# A nanobody on the helical face of a photolyase/cryptochrome domain

Picture a protein surface built mostly from helix, with strands and loops along its border. Greasy side chains run through the middle, and arginines and acidic residues sit among them. This is the patch our binder covers. The binder is a nanobody, a single antibody domain that reaches its target mainly through three loops, here called the first, second and third.

The target is a photolyase/cryptochrome alpha/beta domain-containing protein from a eukaryote. Photolyases use light to repair DNA, and cryptochromes are their light-sensing relatives.

Everything here is computed rather than measured: a model scores predicted interfaces, and the changes in binding come from those scores. Whether any of these designs really binds is unknown.

Target sequence: MVVNSIHWFRKGLRLHDNPALQEALNGADTVRCVYILDPWFAGSANVGVNRWRFLLESLEDLDTSLRKLNSRLFVIRGQPADVFPRLFKEWNITRLTFEYDSEPYGKERDGAIVKMAQEFGVETRVKNSHTLYNLDRIIELNNNSPR

Starting nanobody: QVQLVESGGGLVQAGGSLRLSCAASGNIGRFNIWGWYRQTPGSQRELVATIVLDPGSDAGNTNYVDSVKGRFTISGDNAKNTVYLQMSSLKPEDTAVYYCNLLQLSETTVKLDDYWGQGTQVTVSS

In silico complex, binder last:
């Protein structure tokens, strides 16, 4: 069975120590790396040009690294809910991978994308960074122990 | 290549208004941050305002330095590849050369390019 993967970059703009990227590669016939650039939603209404410059420089560096591996970064302007249905059809995608995001907005966004991927027959694989603590488990344990 | 051309500078009395324009020629990239900067002799160039425009809309994510908030408005026109700085309630301390900046990510190569205009003089007399 053909496996066509998208790896969705968000905060972890790196190739090393990236378990989610490894899942995109695992048994895949094709892998495409995507960053979705949403200027309205980045939580950046008061973010100065220096933070925008840093992001753009990081994307340039990541693409340079990917091109050394005969790949590239696809930077796509838009919202994930609009972008992914198009990419799933155009690229015949069967797998979507991304790194877990513990922030409340990120969790809500990612949950919606997982449900939509299921509707398209796209398997999702979501991984923690090795350096990330599993905050959801800690929060669950703390909530069950009010003392 | 992108070239930026500013216009609209000049001499104005304190309390007056000016509208600066910056038009880009050439192919502009997938993601563009426009900015207005200003510089007085002997000082470093300082940021005045930035805008990230939505495709198909004049509305955008804007940012201003505190000294111009409520007096200056940055806006854009995607159809003309142009941004504006509407300056109101001008003060002598606003006197400077104003520069347009375009920071863009290139469409096909994911390369960051940083373009500057030649500058336009704004002089505010008391």
């Amino acid at each position: 069975m053909v496996v066509n993967s998208i790896h969705w970059f968000r905060k972890g703009l790196r190739l090393h120590d990236n378990p989610a990227l490894q899942e995109a590669l695992n048994g895949a016939d094709t892998v495409r790396c995507v960053y979705i650039l949403d200027p309205w939603f980045a939580g950046s209404a008061n973010v100065g040009v220096n933070r925008w410059r840093f992001l753009l420089e990081s994307l340039e560096d990541l693409d340079t690294s990917l091109r050394k591996l005969n790949s590239r970064l696809f930077v796509i302007r838009g919202q994930p809910a609009d972008v992914f249905p198009r990419l799933f059809k155009e690229w015949n995608i069967t797998r979507l991978t991304f790194e877990y995001d513990s922030e409340p907005y990120g969790k809500e966004r990612d949950g919606a994308i997982v449900k939509m991927a299921q509707e398209f027959g796209v398997e999702t694989r979501v991984k923690n960074s090795h350096t990330l603590y599993n905050l959801d488990r800690i929060i669950e344990l703390n909530n069950n122990s009010p003392r | 290549q992108v070239q930026l051309v500013e216009s609209g500078g000049g001499l104005v009395q304190a309390g007056g208004s000016l509208r600066l324009s910056c038009a880009a020629s050439g192919n502009i990239g997938r993601f563009n941050i426009w900015g207005w900067y200003r510089q007085t002799p002997g000082s470093q160039r300082e940021l005045v305002a930035t805008i990230v425009l939505d495709p198909g809309s004049d509305a955008g994510n804007t940012n201003y330095v505190d000294s111009v908030k409520g007096r200056f408005t940055i806006s854009g026109d995607n159809a003309k590849n142009t941004v504006y700085l509407q300056m109101s309630s001008l003060k002598p301390e606003d006197t400077a050369v104003y520069y347009c900046n375009l920071l863009q990510l290139s469409e096909t190569t994911v390369k960051l390019d940083d373009y500057w205009g030649q500058g336009t003089q704004v002089t505010v007399s008391s």

Numbering simply counts along each chain, so it is not a standard antibody scheme.

At the start, the nanobody's Phe31, in the first loop, sits among the target's Leu37, Pro39, Trp52, Leu56 and Arg77. From the third loop, Leu103, Leu105 and Leu112 all reach the target's Leu56, while Asp114 forms a salt bridge with the target's Arg53. Each variant below changes the best design so far, which I call the incumbent. Try guessing each result before I give it.

## The second loop at Val49, and the first loop

We begin with T50S. Thr50 sits in the second loop, where it touches the target's Val49. The variant comes out ahead in the prediction, and Ser50 joins the incumbent. Serine keeps the same contact with Val49, so the contacts at this position don't explain the gain.

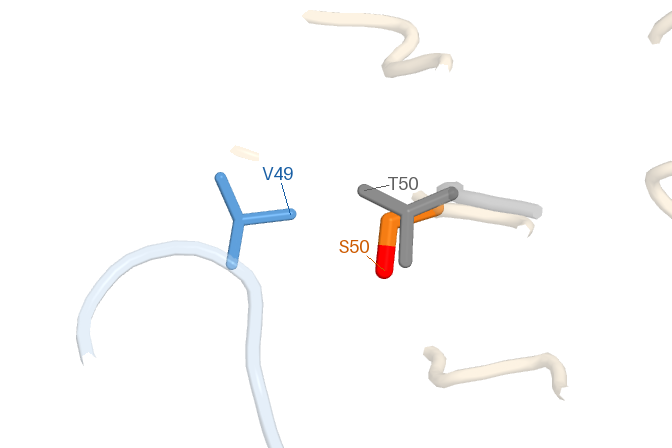
Close-up of T50S, with the old side chain in gray, the new one in orange and the target's Val49 in blue. The close-ups each come from a single predicted structure, whose polar contacts are dashed; the text counts only contacts that most of the models share.

The next variant carries two mutations, I33L/L105I. Ile33, in the first loop, touches the target's Trp52; Leu105, in the third, touches Leu56. Together the changes are expected to hurt badly, and the incumbent stays. Yet Leu33 keeps Trp52 and adds Val49, and Ile105 still meets Leu56. The contacts don't account for so large a drop, and we can't say which mutation is responsible.

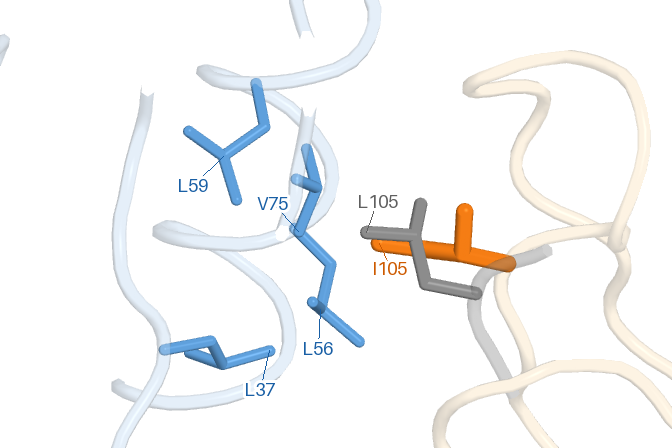
Close-up of L105I, with the target's Leu37, Leu56, Leu59 and Val75.

Now F31R, in the first loop. Phe31 lies against the target's Leu37, Pro39, Trp52 and Leu56. In the prediction this variant falls far behind, so Phe31 remains. The model can't place Arg31 with any confidence. A likely reason is that a charged side chain is poorly suited to such greasy surroundings.

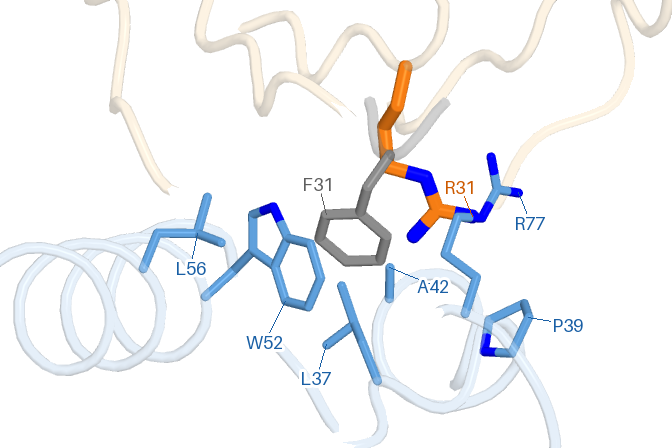
Close-up of F31R, with the target's Leu37, Pro39, Ala42, Trp52, Leu56 and Arg77.

## The third loop over the helix

L103V trims a side chain in the third loop. Leu103 touches the target's Arg53 and Leu56. The variant comes out behind in the prediction, and the incumbent keeps its leucine. Val103 still meets Arg53 but no longer Leu56, probably because valine is shorter. Contacts also shift elsewhere, with some gained and some lost.

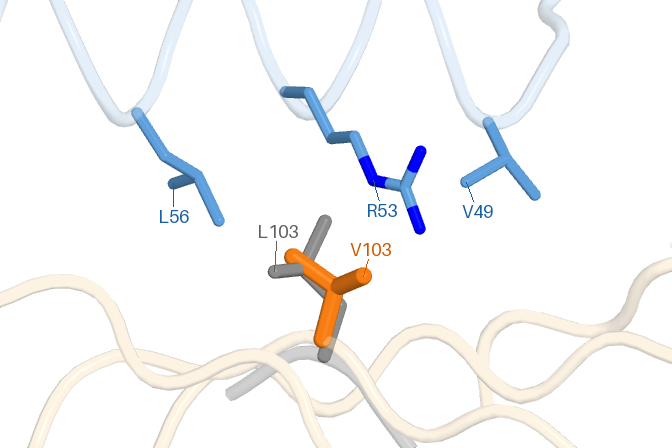
Close-up of L103V, with the target's Val49, Arg53 and Leu56.

With L105F we return to position 105, this time alone. Leu105 touches the target's Leu56. Here the prediction puts the variant ahead, and Phe105 becomes part of the incumbent. The new ring touches Leu37, Leu56, Leu59 and Val75, all greasy target residues. The larger aromatic side chain plausibly helps by covering more of that patch. Nearby, the nanobody's Glu107 also gains a salt bridge with the target's Arg77.

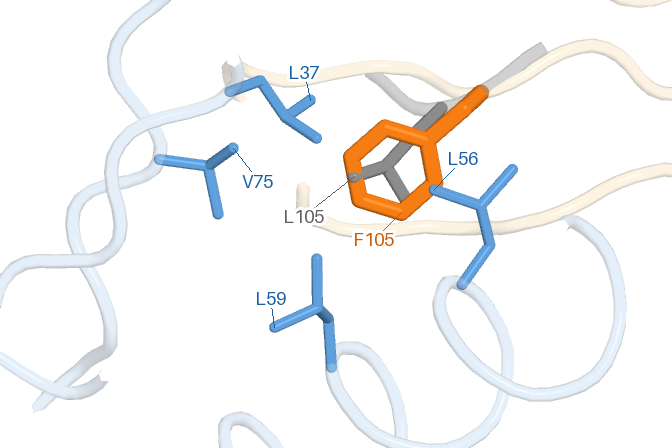
Close-up of L105F, with the target's Leu37, Leu56, Leu59 and Val75.

K111Y comes next, further along the third loop. Lys111 makes only marginal contact with the target's Glu60. The predicted binding hardly moves, and the incumbent is kept. Tyr111 is just as marginal a neighbor to Glu60, so this position probably has little say in the interface, whether it carries a charge or a ring.

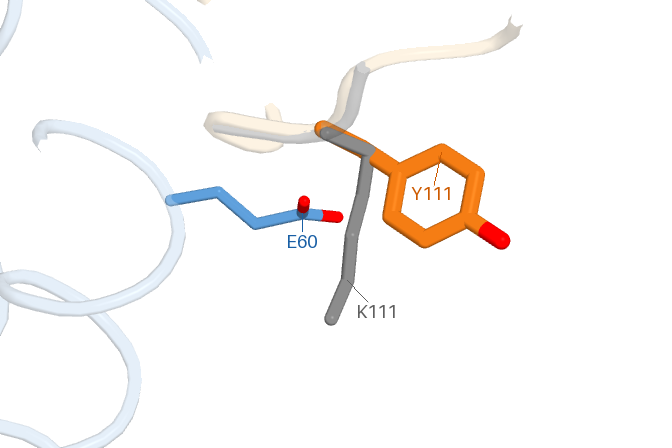
Close-up of K111Y, with the target's Glu60.

The next variant pairs F105M/L112Y. Phe105 covers the target's Leu37, Leu56, Leu59 and Val75. Leu112 touches Leu56 and Glu57, and its backbone hydrogen-bonds to Glu60. The pair is expected to hurt a great deal, so neither mutation is carried forward. Neither new side chain is placed with confidence. The likely cost is the loss of two well-seated greasy contacts, but the pair alone can't tell us how to divide it.

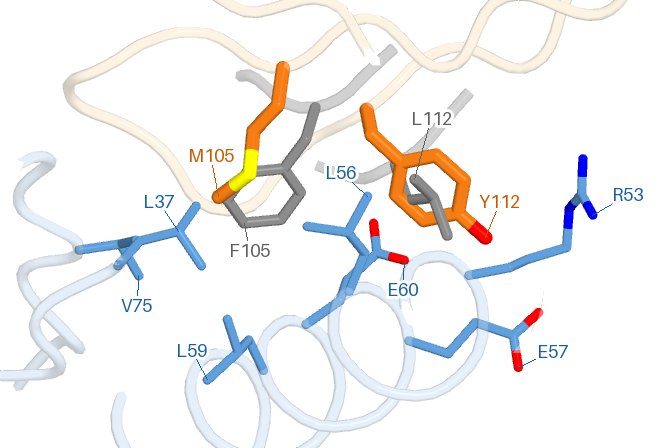
Close-up of F105M and L112Y, with the target's Leu37, Arg53, Leu56, Glu57, Leu59, Glu60 and Val75.

## Leu31, Thr50 and their neighbors

Here two loops change at once: F31L/S50T. Phe31 touches the target's Trp52, Leu56 and Arg77, while Ser50 touches Val49. Threonine at 50 is also what the starting design had. The double variant comes out ahead in the prediction and becomes the incumbent. Leu31 keeps Trp52 and Leu56 but gives up Arg77. Thr50 touches Gly48 and Val49, and its side chain hydrogen-bonds to the backbone of Val49. That added bond may help, though the gain belongs to the pair and can't be assigned to either mutation.

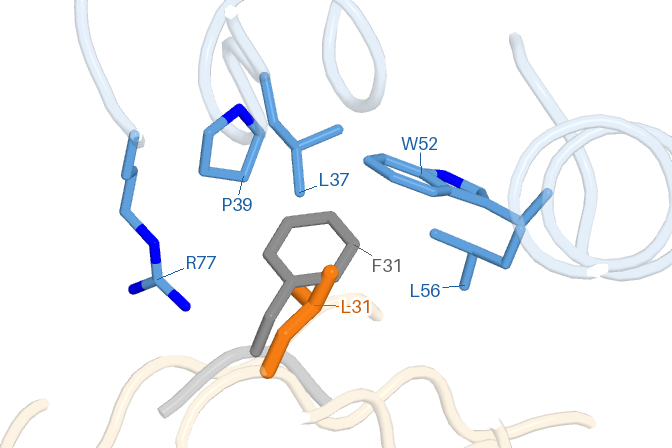
Close-up of F31L, with the target's Leu37, Pro39, Trp52, Leu56 and Arg77.

L112Q tests the third loop again. Leu112 rests against the target's Leu56 and Glu57, with its backbone hydrogen-bonded to Glu60. According to the model, binding should suffer heavily, and the incumbent keeps Leu112. Gln112 still touches Leu56, but the contact with Glu57 and the backbone bond to Glu60 are gone. A polar side chain is probably a poor trade for a greasy one beside Leu56.

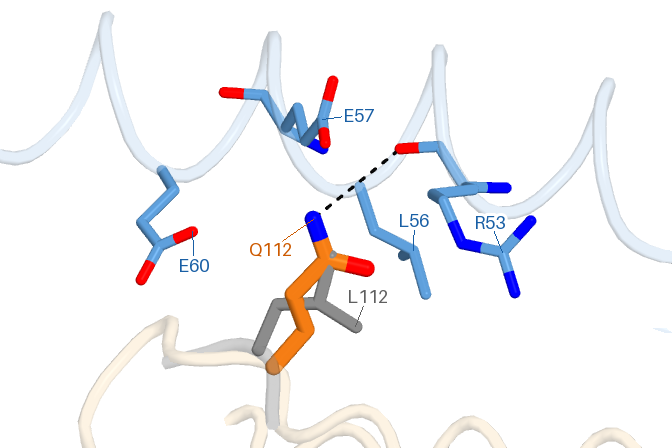
Close-up of L112Q, with the target's Arg53, Leu56, Glu57 and Glu60.

G29F puts a large ring into the first loop. Gly29 has no lasting contact with the target. The variant is expected to hurt, and the glycine stays. Phe29 finds no lasting contact either. A few contacts from other nanobody residues disappear, including those of Leu47 and Thr50 with the target's Gly48, but why a change at 29 should cause this isn't clear from the contacts.

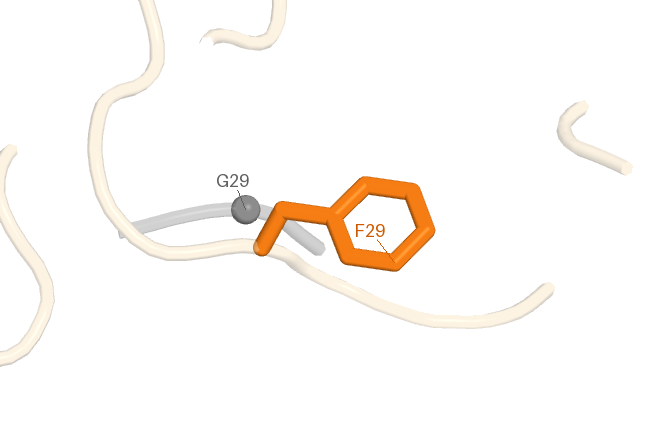
Close-up of G29F, where no target residue is close enough to be drawn.

## Inside the third loop, and its salt bridge

F105M now appears by itself. Phe105 touches the target's Leu37, Leu56, Leu59 and Val75. On its own, the mutation lands far behind the incumbent in the prediction, and Phe105 stays. Met105 keeps only Leu56 of those four partners. Methionine is greasy too, so the likely loss is the broad cover that the aromatic ring provides.

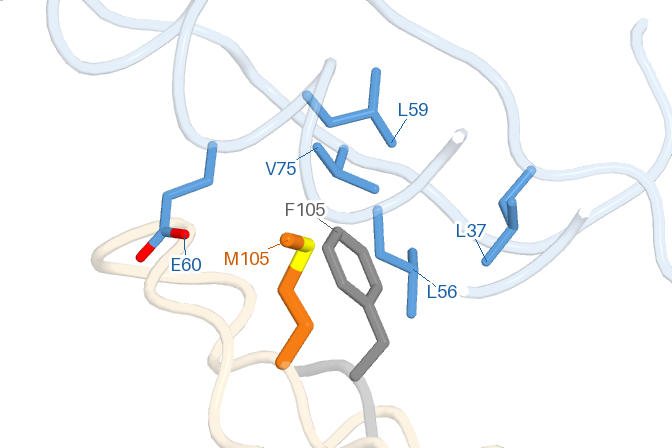
Close-up of F105M, with the target's Leu37, Leu56, Leu59, Glu60 and Val75.

L112D puts an acid where Leu112 meets the target's Leu56 and Glu57 and bonds through its backbone to Glu60. The predicted damage is large, and the incumbent stands. The model has no settled position for Asp112. A negative charge close to Glu57 and Glu60, with a greasy contact given up, is a reasonable explanation.

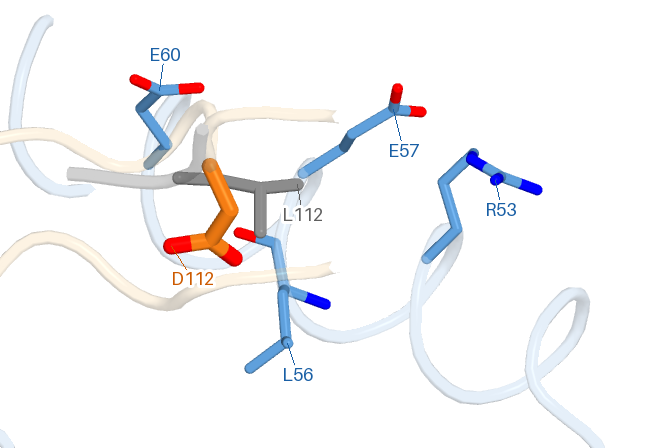
Close-up of L112D, with the variant laid onto the earlier design's pose and the target's Arg53, Leu56, Glu57 and Glu60.

D114A goes to the salt bridge, where the nanobody's Asp114 pairs with the target's Arg53. The model expects this variant to bind far less well, so Asp114 is retained. Ala114 has no lasting contact with the target, and the nanobody's whole predicted placement shifts. Alanine carries no charge to pair with Arg53, which is probably the root of the loss.

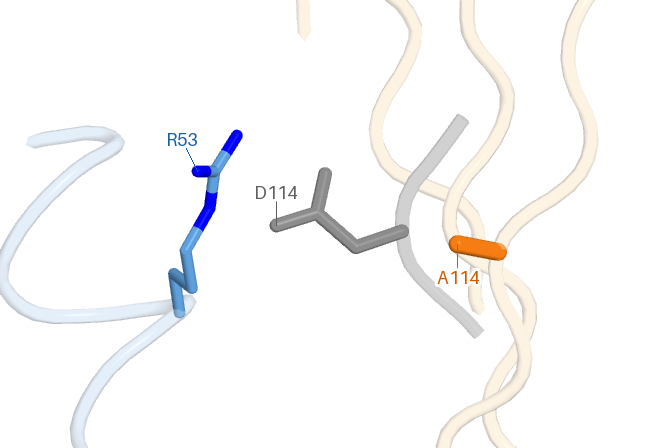
Close-up of D114A, with the target's Arg53.

T109R adds a positive charge to the third loop. Thr109 lies at the margin, just brushing the target's Asp63 and Arg67. The prediction barely changes, and the incumbent remains as it was. Arg109 brushes the same two residues without settling on either. With an acid and a base both close by, its charge may find no clear advantage.

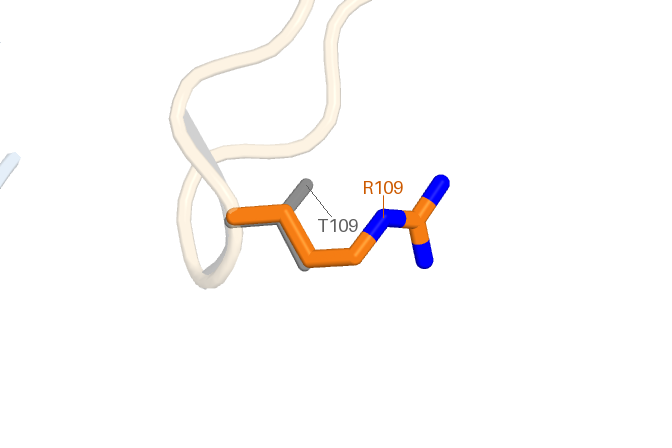
Close-up of T109R, where no target residue is close enough to be drawn.

## The second loop again

The variant here is T50F. Thr50 touches the target's Gly48 and Val49, and its side chain hydrogen-bonds to the backbone of Val49. In the prediction the two designs are about level, so Thr50 stays. Phe50 still touches both residues but loses the hydrogen bond. The nanobody's Asn61 picks up new bonds to the backbone of Ala42 and Gly43, which may offset that loss.

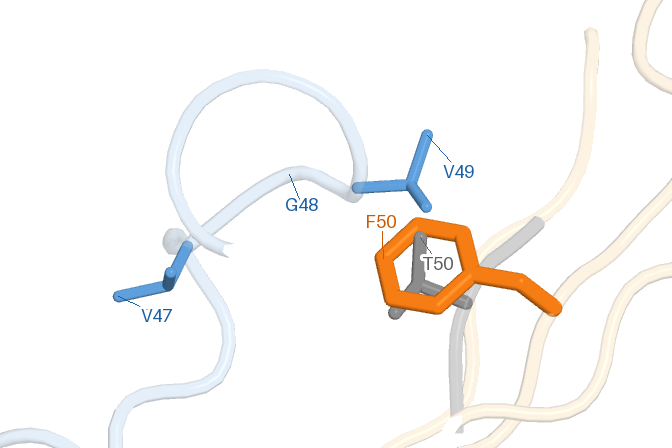
Close-up of T50F, with the target's Val47, Gly48 and Val49.

The best design overall is therefore the F31L/S50T variant, which also carries the earlier L105F. Since Thr50 matches the original residue, only Leu31 and Phe105 differ from the start. It is predicted to bind far better than the starting nanobody.

Final nanobody: QVQLVESGGGLVQAGGSLRLSCAASGNIGRLNIWGWYRQTPGSQRELVATIVLDPGSDAGNTNYVDSVKGRFTISGDNAKNTVYLQMSSLKPEDTAVYYCNLLQFSETTVKLDDYWGQGTQVTVSS

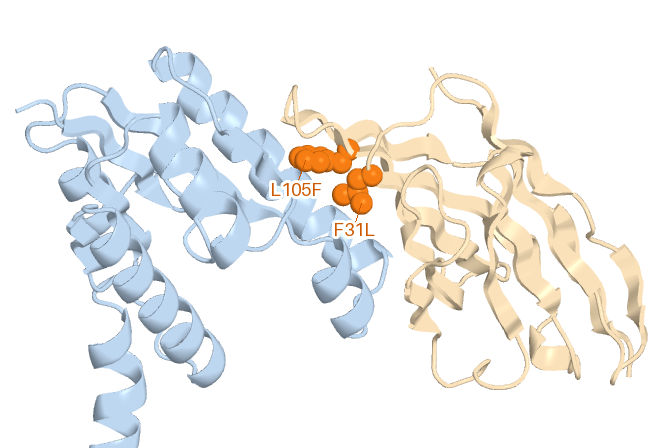
The whole final complex, with the target in pale blue, the binder in pale orange and the side chains that differ from the start as orange spheres.

## What this surface wants

The predictions favor a third loop that lays greasy side chains over the target's Leu56 and its neighbors. At 105, a broad aromatic ring looks best: phenylalanine beats leucine, and methionine is far worse than phenylalanine. Isoleucine also did badly there, but only alongside a change at 33. At 112, keep leucine. Glutamine and aspartate each cost a lot, while tyrosine was tried only together with F105M, which is harmful by itself. At 103, leucine is favored over the shorter valine.

At 114, the predictions favor an acid to pair with the target's Arg53. At 31, keep the side chain greasy and avoid arginine; leucine works well, though its share of the credit is uncertain because it arrived with S50T.

Position 50, beside Val49, is more forgiving: serine, threonine and phenylalanine all keep that contact, and no simple size rule emerges. Positions 109 and 111 seem to matter little in the changes tried. At 29, glycine is preferred to phenylalanine, for reasons the contacts don't reveal.

The broad lesson is to cover the greasy center well, match the charge at Arg53, and avoid placing polar or charged side chains where the interface needs a greasy one.